The target is protein-arginine-phosphatase from Clostridiales Family XVII. Incertae Sedis, possibly a single domain of it.

Target sequence: MTTAIGRILFVCSGNTCRSPMAQALWAVKGTGVAAESAGVHAWPGQPATREAVQAVRAYGASLEAHRSRGLDQVTADPDLVLTMTAGQARAVAAARPEWAGRVHPLTAYVGETGDIPDPIGQGDAAYRDLARELWRLLDRLAARLAADNHGSRPPPGPFSG

Starting minibinder: QEKGVLVKIKVKMEGGTLKVEFIMKADGDSMQFNKEIKNEEDIEEIKRRLDKFIKFEVKDPEVYRRMKRFLRRLVRRLRRRLRR

This is the structural model for those sequences.
Amino acid sequence: MTTAIGRILFVCSGNTCRSPMAQALWAVKGTGVAAESAGVHAWPGQPATREAVQAVRAYGASLEAHRSRGLDQVTADPDLVLTMTAGQARAVAAARPEWAGRVHPLTAYVGETGDIPDPIGQGDAAYRDLARELWRLLDRLAARLAADNHGSRPPPGPFSG
Amino acid sequence: QEKGVLVKIKVKMEGGTLKVEFIMKADGDSMQFNKEIKNEEDIEEIKRRLDKFIKFEVKDPEVYRRMKRFLRRLVRRLRRRLRR
């Protein structure tokens, strides 16, 4: 009985900063695992913030075409849902109960603790710091997924029954 | 004012169009949007989305009540401006 992770959904609040940055940075790592993003409180159709677009360029990533979307607009069923905060993981499990067993805070999934802070309103340096931290966490994620996709079962989310 | 909730809002008529620019940051999460308000349905969507954000993200009961009052006043302001 084997479950491979082929599709990740990154989730934050507005889907204009943290989760689109994670999606774009993940795409550059070339792991073969697809990623999308969404927000718990997203207003649909908003661009990524200017600071987010600029911050990911240092990594060869692009966000110019990004448009925000809510959880209800996600149609492809994710194998893994990774949130920027523990509160967002709870919100996803409430809004999409069919995903509850697949939802984890990103830091927890890679064996760390803490929330990934929201950089909004804090200027270009905060977004650069966020991009650097996400890049590091995504390295750990890539390593974790390489091991898990050799037949290991993903760990249950904090909301699995 | 950074401890619990930060709200930045600009409501203006620009070129005959009612526009709202909005940022709310509460307890480590945020919501932002720029929206042209064309009709009552746009105002109801703002109300619905902000109400949900406040319910899920504002943890201090006193701040919660203030934000609910703020939302009611914002909706009334937008309705008055739309009907002028």
């Amino acid at each position: 009985m084997t479950t491979a992770i082929g599709r990740i959904l990154f989730v934050c609040s507005g889907n204009t900063c943290r989760s689109p940055m994670a999606q774009a940075l993940w795409a550059v790592k070339g792991t073969g695992v697809a990623a999308e993003s969404a927000g718990v409180h997203a207003w649909p159709g908003q661009p990524a913030t200017r600071e987010a677009v600029q911050a990911v360029r240092a990594y060869g990533a692009s966000l110019e075409a990004h448009r925000s979307r809510g959880l209800d607009q996600v149609t492809a069923d994710p194998d893994l849902v990774l949130t920027m905060t523990a509160g967002q993981a709870r919100a996803v499990a409430a809004a999409r109960p069919e995903w509850a067993g697949r939802v984890h805070p990103l830091t927890a999934y890679v064996g760390e603790t803490g929330d990934i802070p929201d950089p909004i309103g804090q200027g270009d340096a905060a977004y650069r710091d966020l991009a650097r931290e996400l890049w590091r966490l995504l390295d750990r994620l890539a390593a974790r997924l390489a091991a898990d996709n050799h037949g290991s079962r993903p760990p249950p989310g904090p909301f699995s029954g | 004012q950074e401890k619990g909730v930060l709200v930045k809002i600009k409501v203006k008529m620009e070129g005959g169009t009612l526009k709202v620019e909005f940022i709310m940051k509460a307890d480590g999460d945020s919501m932002q949007f720029n929206k042209e308000i064309k009709n009552e349905e746009d105002i109801e969507e703002i109300k619905r989305r902000l109400d949900k954000f406040i319910k899920f993200e504002v943890k201090d009961p006193e701040v919660y009540r203030r934000m609910k009052r703020f939302l009611r006043r914002l909706v009334r302001r937008l309705r008055r401006r739309l009907r002028r």

All structures and binding effects described here are computed predictions, not laboratory results.

## Trial 1

Asp29→Ile/Lys52→Gly/Phe56→Leu ranks lower than the starting design, which remains the incumbent. In strand 3, the binder's Asp29 forms a salt bridge with target Arg18 and a hydrogen bond with target Gln88, and isoleucine can make neither. The other mutations shrink helix 1 side chains beside target His41. No reliable pose emerges, so the cause stays open.

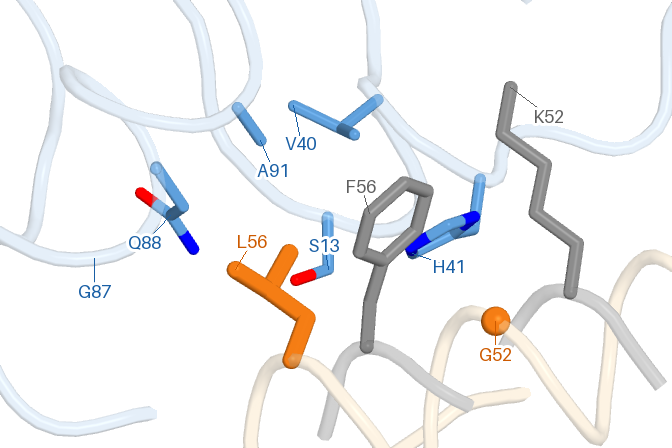
Phe56→Leu and Lys52→Gly near target His41 and Ala91, with old side chains gray, new ones orange and target residues blue. These views use one predicted model apiece and draw its polar contacts as dashes; the text goes by what most predictions agree on, which may be fewer bonds.

## Trial 2

Asn34→Lys/Glu62→Lys leaves the ranking essentially unchanged and is not kept. Binder residue 34 hydrogen-bonds to target Gln46 through its backbone, which lysine does equally well. Residue 62, in helix 2, has no lasting target contact in either form.

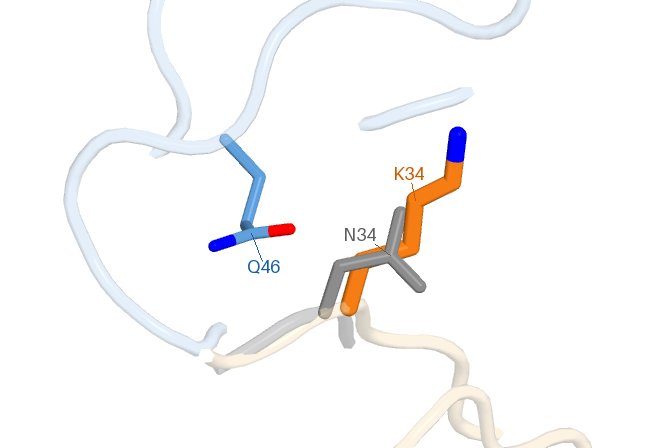
Asn34→Lys beside target Gln46.

## Trial 3

Arg49→Asn/Phe53→Trp comes out behind in the prediction and is dropped. From helix 1, the binder's Arg49 lies against target Trp43 and Pro44 and hydrogen-bonds to the backbone of Ala42, while its Phe53 rests on target His41. Asparagine may be too short or tryptophan too bulky, but the variant's placement is too uncertain to tell.

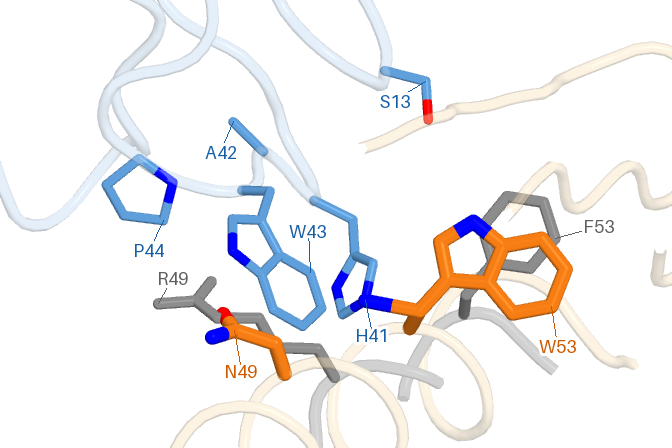
Arg49→Asn and Phe53→Trp near target His41, Ala42, Trp43 and Pro44.

## Trial 4

Phe33→Asp/Arg49→Ile scores below the incumbent and is discarded. Both original side chains touch target Trp43. Aspartate is a poor partner for that aromatic ring, and isoleucine cannot supply arginine's hydrogen bond. Either could explain why the model no longer settles on a pose.

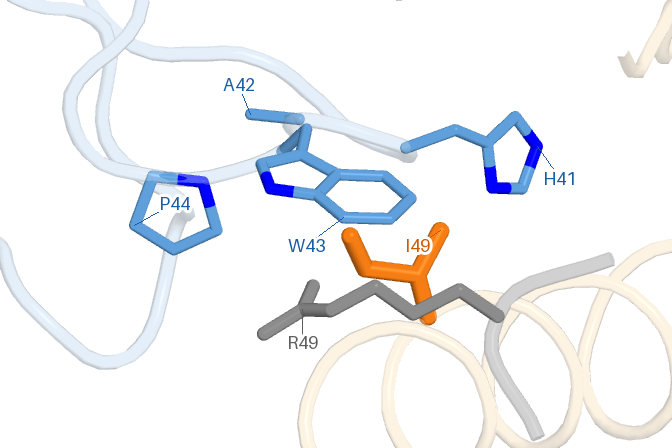
Arg49→Ile near target Ala42, Trp43 and Pro44.

## Trial 5

With Asp29→Asn/Ile46→Trp, predicted affinity is lower, and the incumbent stays. Asparagine removes the charge that pairs with target Arg18. Tryptophan adds considerable bulk where the binder's helix 1 meets target Trp43, so crowding is plausible, though there is no dependable pose to confirm it.

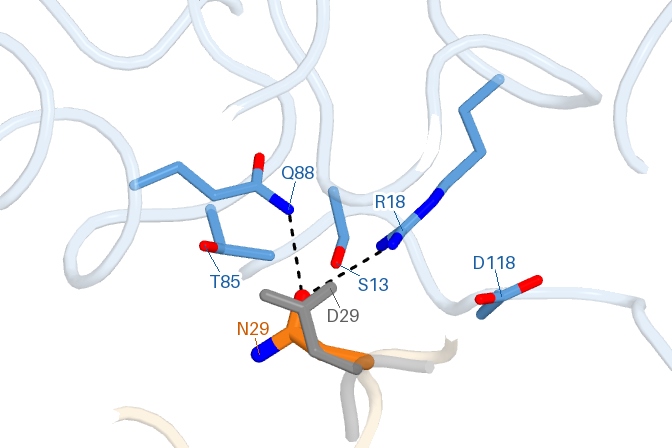
Asp29→Asn near target Ser13, Arg18, Gln88 and Asp118.

## Trial 6

Lys35→Val ranks higher and becomes the incumbent. This strand 3 position touches target Trp43 both before and after, so the contacts alone do not explain the gain. Valine favors β-strands and offers the ring a compact, uncharged surface, which may suit it better than flexible lysine.

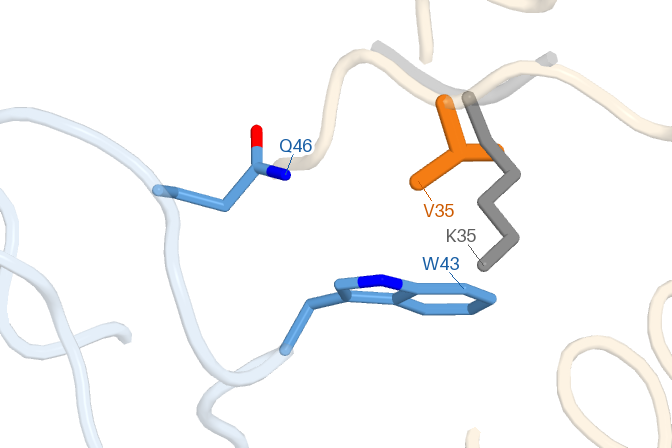
Lys35→Val beside target Trp43 and Gln46.

## Trial 7

Lys3→Pro/Gln32→Ala/Glu57→Val comes out ahead in the prediction, and all three mutations carry forward. Alanine gives up Gln32's hydrogen bond to target Thr16 and only grazes target Ile120, Trp43 and Gln46. Valine loses Glu57's hydrogen bond and packing with target His41, while loop position 3 stays out of contact.

Elsewhere, the backbone of binder Gly28 gains a hydrogen bond to target Arg18 as binder Asp29 loses its salt bridge, and binder Phe33 reaches target Gln46. This suggests a modest reseating of the binder, which cannot be credited to any one mutation.

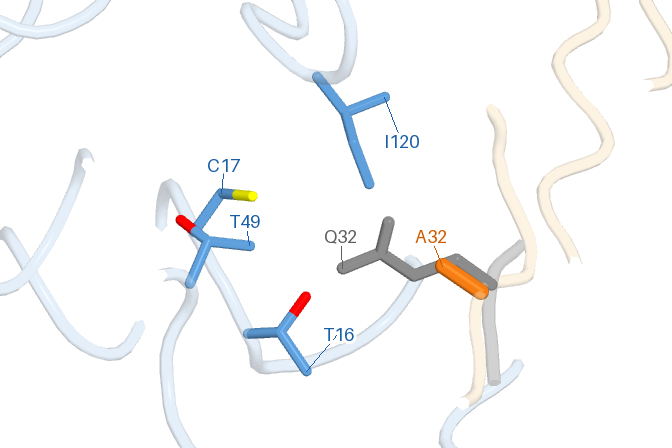
Gln32→Ala near target Thr16, Cys17 and Ile120.

## Trial 8

Ile23→Val ranks about level with the incumbent and is not adopted. Both side chains reach from strand 2 to target Ile120, so this hydrophobic contact apparently tolerates being one carbon smaller.

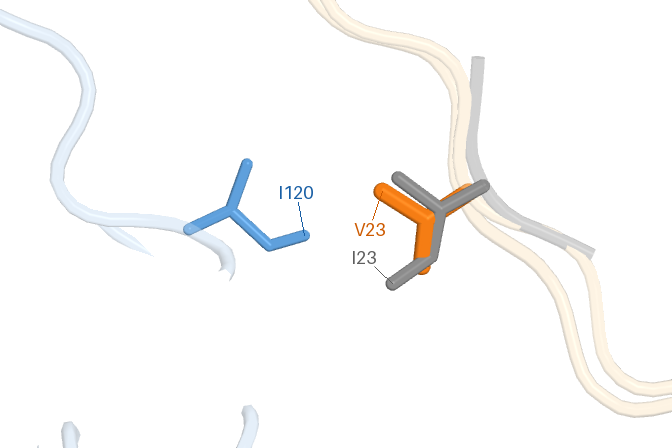
Ile23→Val beside target Ile120.

## Trial 9

Glu45→Asp/Arg49→Glu ranks worse and is set aside. The shorter Asp45 only brushes target Trp43. Glu49 still touches that ring but loses arginine's contact with target Pro44 and its hydrogen bond to the Ala42 backbone. A carboxylate cannot normally donate to a backbone carbonyl, making position 49 a likely contributor.

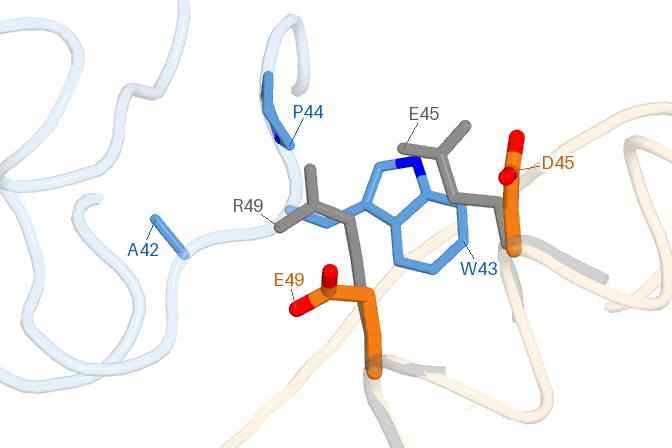
Arg49→Glu and Glu45→Asp near target Ala42, Trp43 and Pro44.

## Trial 10

Thr17→Ile/Phe56→Gly scores above the incumbent and replaces it. Glycine surrenders Phe56's contacts with target His41 and Ala91, but the binder's neighboring Val57 now settles against His41, perhaps because the ring has made room. Position 17 has no lasting target contact, although isoleucine could stabilize strand 2. The two effects are not separated.

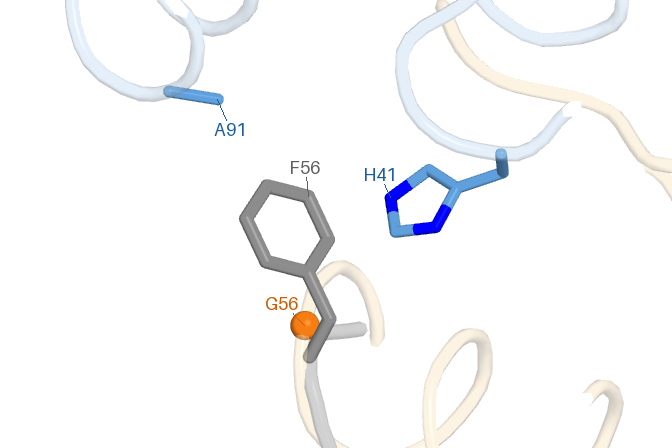
Phe56→Gly near target His41 and Ala91.

## Trial 11

Predicted affinity is lower for Lys52→Ala/Val57→Ile, so neither mutation is kept. Alanine loses lysine's marginal contact with target His41, while isoleucine touches that histidine as valine does. The extra carbon may fit less well, but these small differences give no clear explanation.

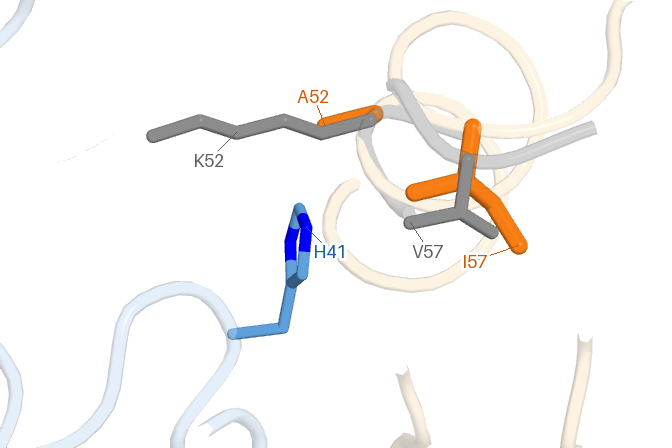
Val57→Ile and Lys52→Ala beside target His41.

## Trial 12

Val58→Pro ranks lower, leaving the incumbent in place. Neither residue holds a contact with the target. Proline restricts the backbone and removes its amide hydrogen, so it may distort the binder loop just after helix 1.

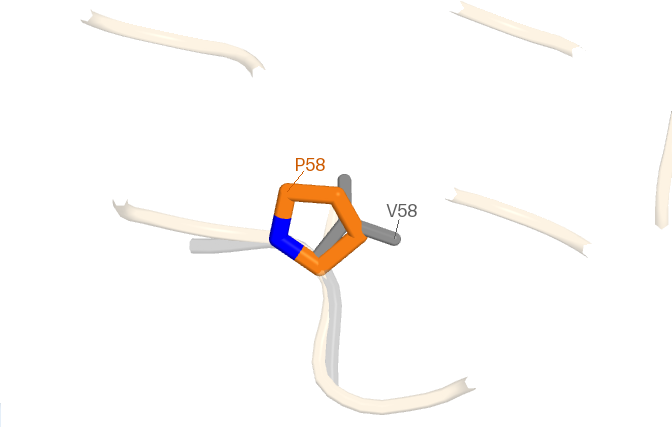
Val58→Pro, with no target residue close enough to draw.

## Trial 13

Phe22→Val/Lys38→Leu ranks better and becomes the incumbent. Neither position, in strand 2 and a loop respectively, engages the target before or after. However, binder Lys25 gains a hydrogen bond to the backbone of target Ile120, while binder Met31 leaves target His41. The benefit is presumably indirect, through a shift in the binder's own packing.

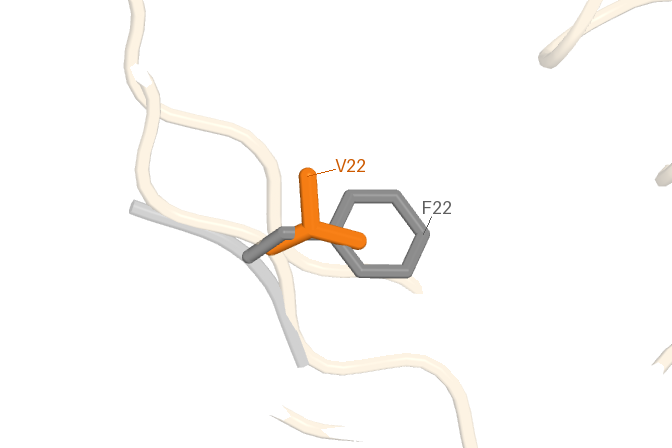
Phe22→Val, with no target residue near enough to show.

## Trial 14

Asp29→Asn makes no appreciable difference to the ranking and is not retained. Asparagine preserves the contact with target Ser13 and the hydrogen bond to target Gln88, and binder Met31 returns to target His41. With the salt bridge already gone, the charge seems dispensable. This casts suspicion on Ile46→Trp in trial 5, although that earlier background still had the bridge.

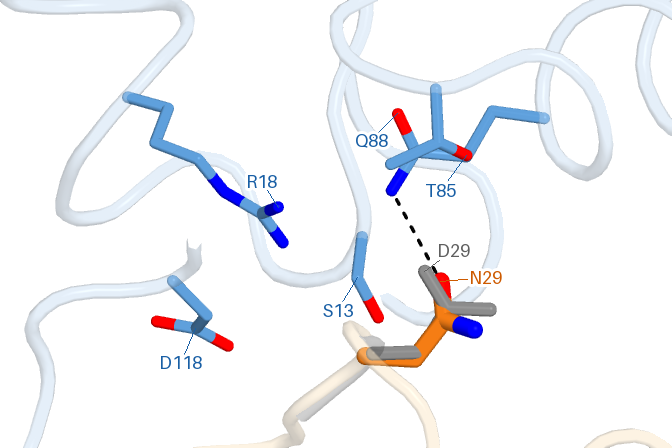
Asp29→Asn among target Ser13, Arg18, Thr85 and Gln88.

## Trial 15

Arg49→Ile/Val57→Ser comes out far behind in the prediction and is dropped. Isoleucine again removes the group that hydrogen-bonds to the target's Ala42 backbone, and serine offers target His41 less nonpolar surface than valine. Weakening both helix 1 contacts could account for the lack of a credible pose.

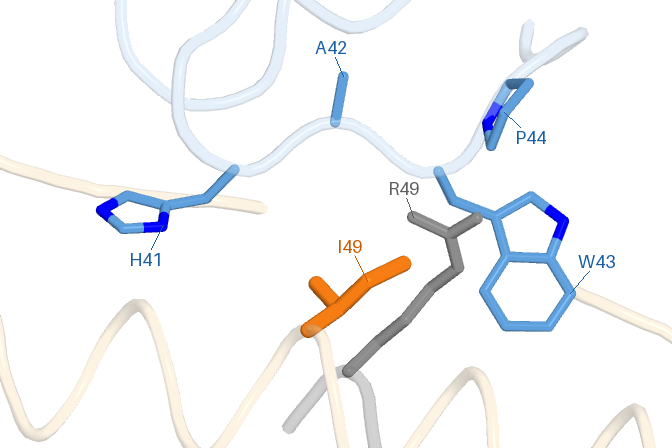
Arg49→Ile beside target His41, Ala42, Trp43 and Pro44.

## Trial 16

Met31→Trp/Asn34→Gln/Val57→His scores far below the incumbent and is discarded. The binder's Met31 touches target Trp43 and its Val57 touches target His41, and rigid rings may crowd either site. Gln34 is less suspect, since that position binds through its backbone and has tolerated lysine. The model cannot place this variant reliably, so these remain inferences.

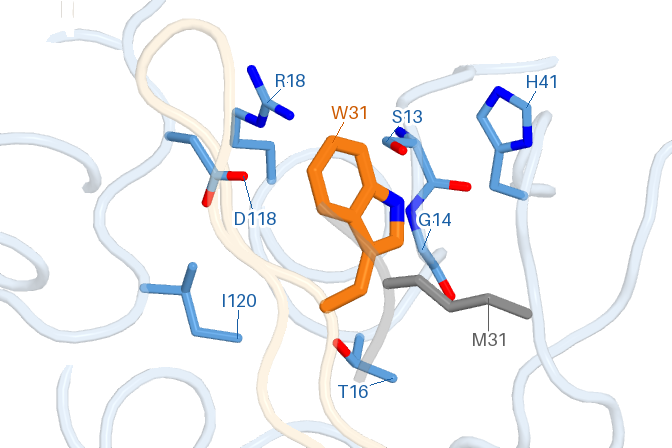
Met31→Trp, with the variant laid onto the earlier design's pose, near target Ser13, Gly14, His41 and Ile120.

## Trial 17

Asp29→Asn/Asn34→Lys ranks about the same as the incumbent, which stays. Asn29 keeps the contacts with target Ser13 and Gln88, and Lys34 keeps the backbone hydrogen bond to target Gln46. Neither interaction appears to need the original side chain.

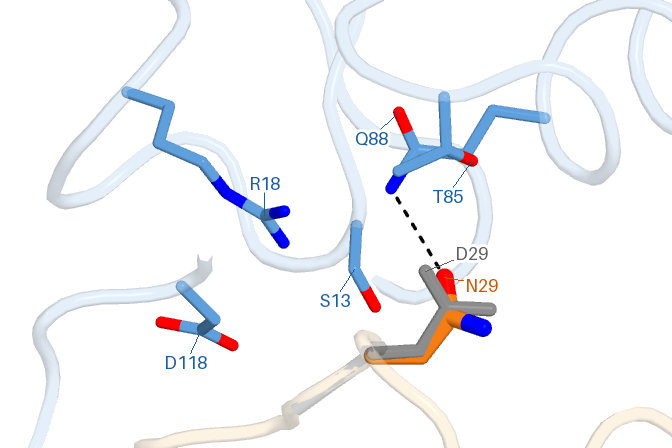
Asp29→Asn near target Ser13, Gln88 and Asp118.

## Trial 18

For Asp29→Asn/Arg77→Glu, predicted affinity is essentially unchanged, and the pair is not kept. Asparagine again holds target Ser13 and Gln88. The charge reversal lies in the binder's helix 2, where neither side chain makes a lasting target contact.

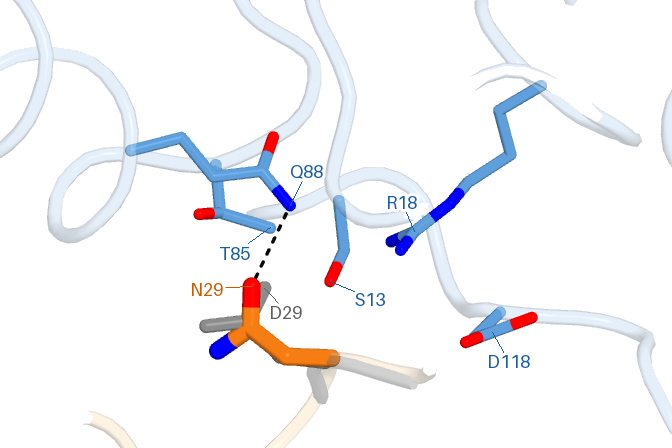
Asp29→Asn beside target Ser13, Thr85 and Gln88.

## What the target wants

The best design is the incumbent from trial 13, which ranks far higher than the start and has a confidently predicted interface. It carries Lys3→Pro/Thr17→Ile/Phe22→Val/Gln32→Ala/Lys35→Val/Lys38→Leu/Phe56→Gly/Glu57→Val.

Final sequence: QEPGVLVKIKVKMEGGILKVEVIMKADGDSMAFNVEILNEEDIEEIKRRLDKFIKGVVKDPEVYRRMKRFLRRLVRRLRRRLRR

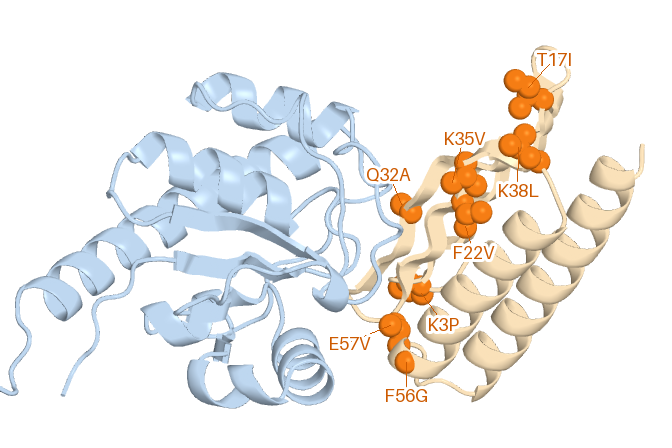
The final complex, with the target pale blue, the binder pale orange and side chains that differ from the start as orange spheres.

The predictions favor a largely nonpolar cradle around target Trp43, formed by binder Met31, Phe33, Val35 and Ile46, with Glu45 and Arg49 alongside. Valine over lysine at 35 is the only gain traced to a single mutation. Arginine is the favored choice at 49, where it also bonds to the target's Ala42 backbone. Every variant replacing it ranks lower, though each carries another mutation too. Target His41 is served by binder Phe53 and a compact Val57, and needs no ring at 56.

Along the binder's sheet, backbone hydrogen bonds join Gly28, Ser30 and Asn34 to target Arg18, Ser13 and Gln46, respectively. Binder Ser30 and Lys25 also hydrogen-bond to target Asp118. Position 29 accepts aspartate or asparagine for target Gln88, and position 23 accepts isoleucine or valine against target Ile120.

The predictions disfavor proline at binder position 58. Less certainly, since the evidence comes from combined mutations, they argue against tryptophan at 31, 46 or 53, isoleucine at 29, aspartate at 33 or 45, and isoleucine, serine or histidine in place of Val57.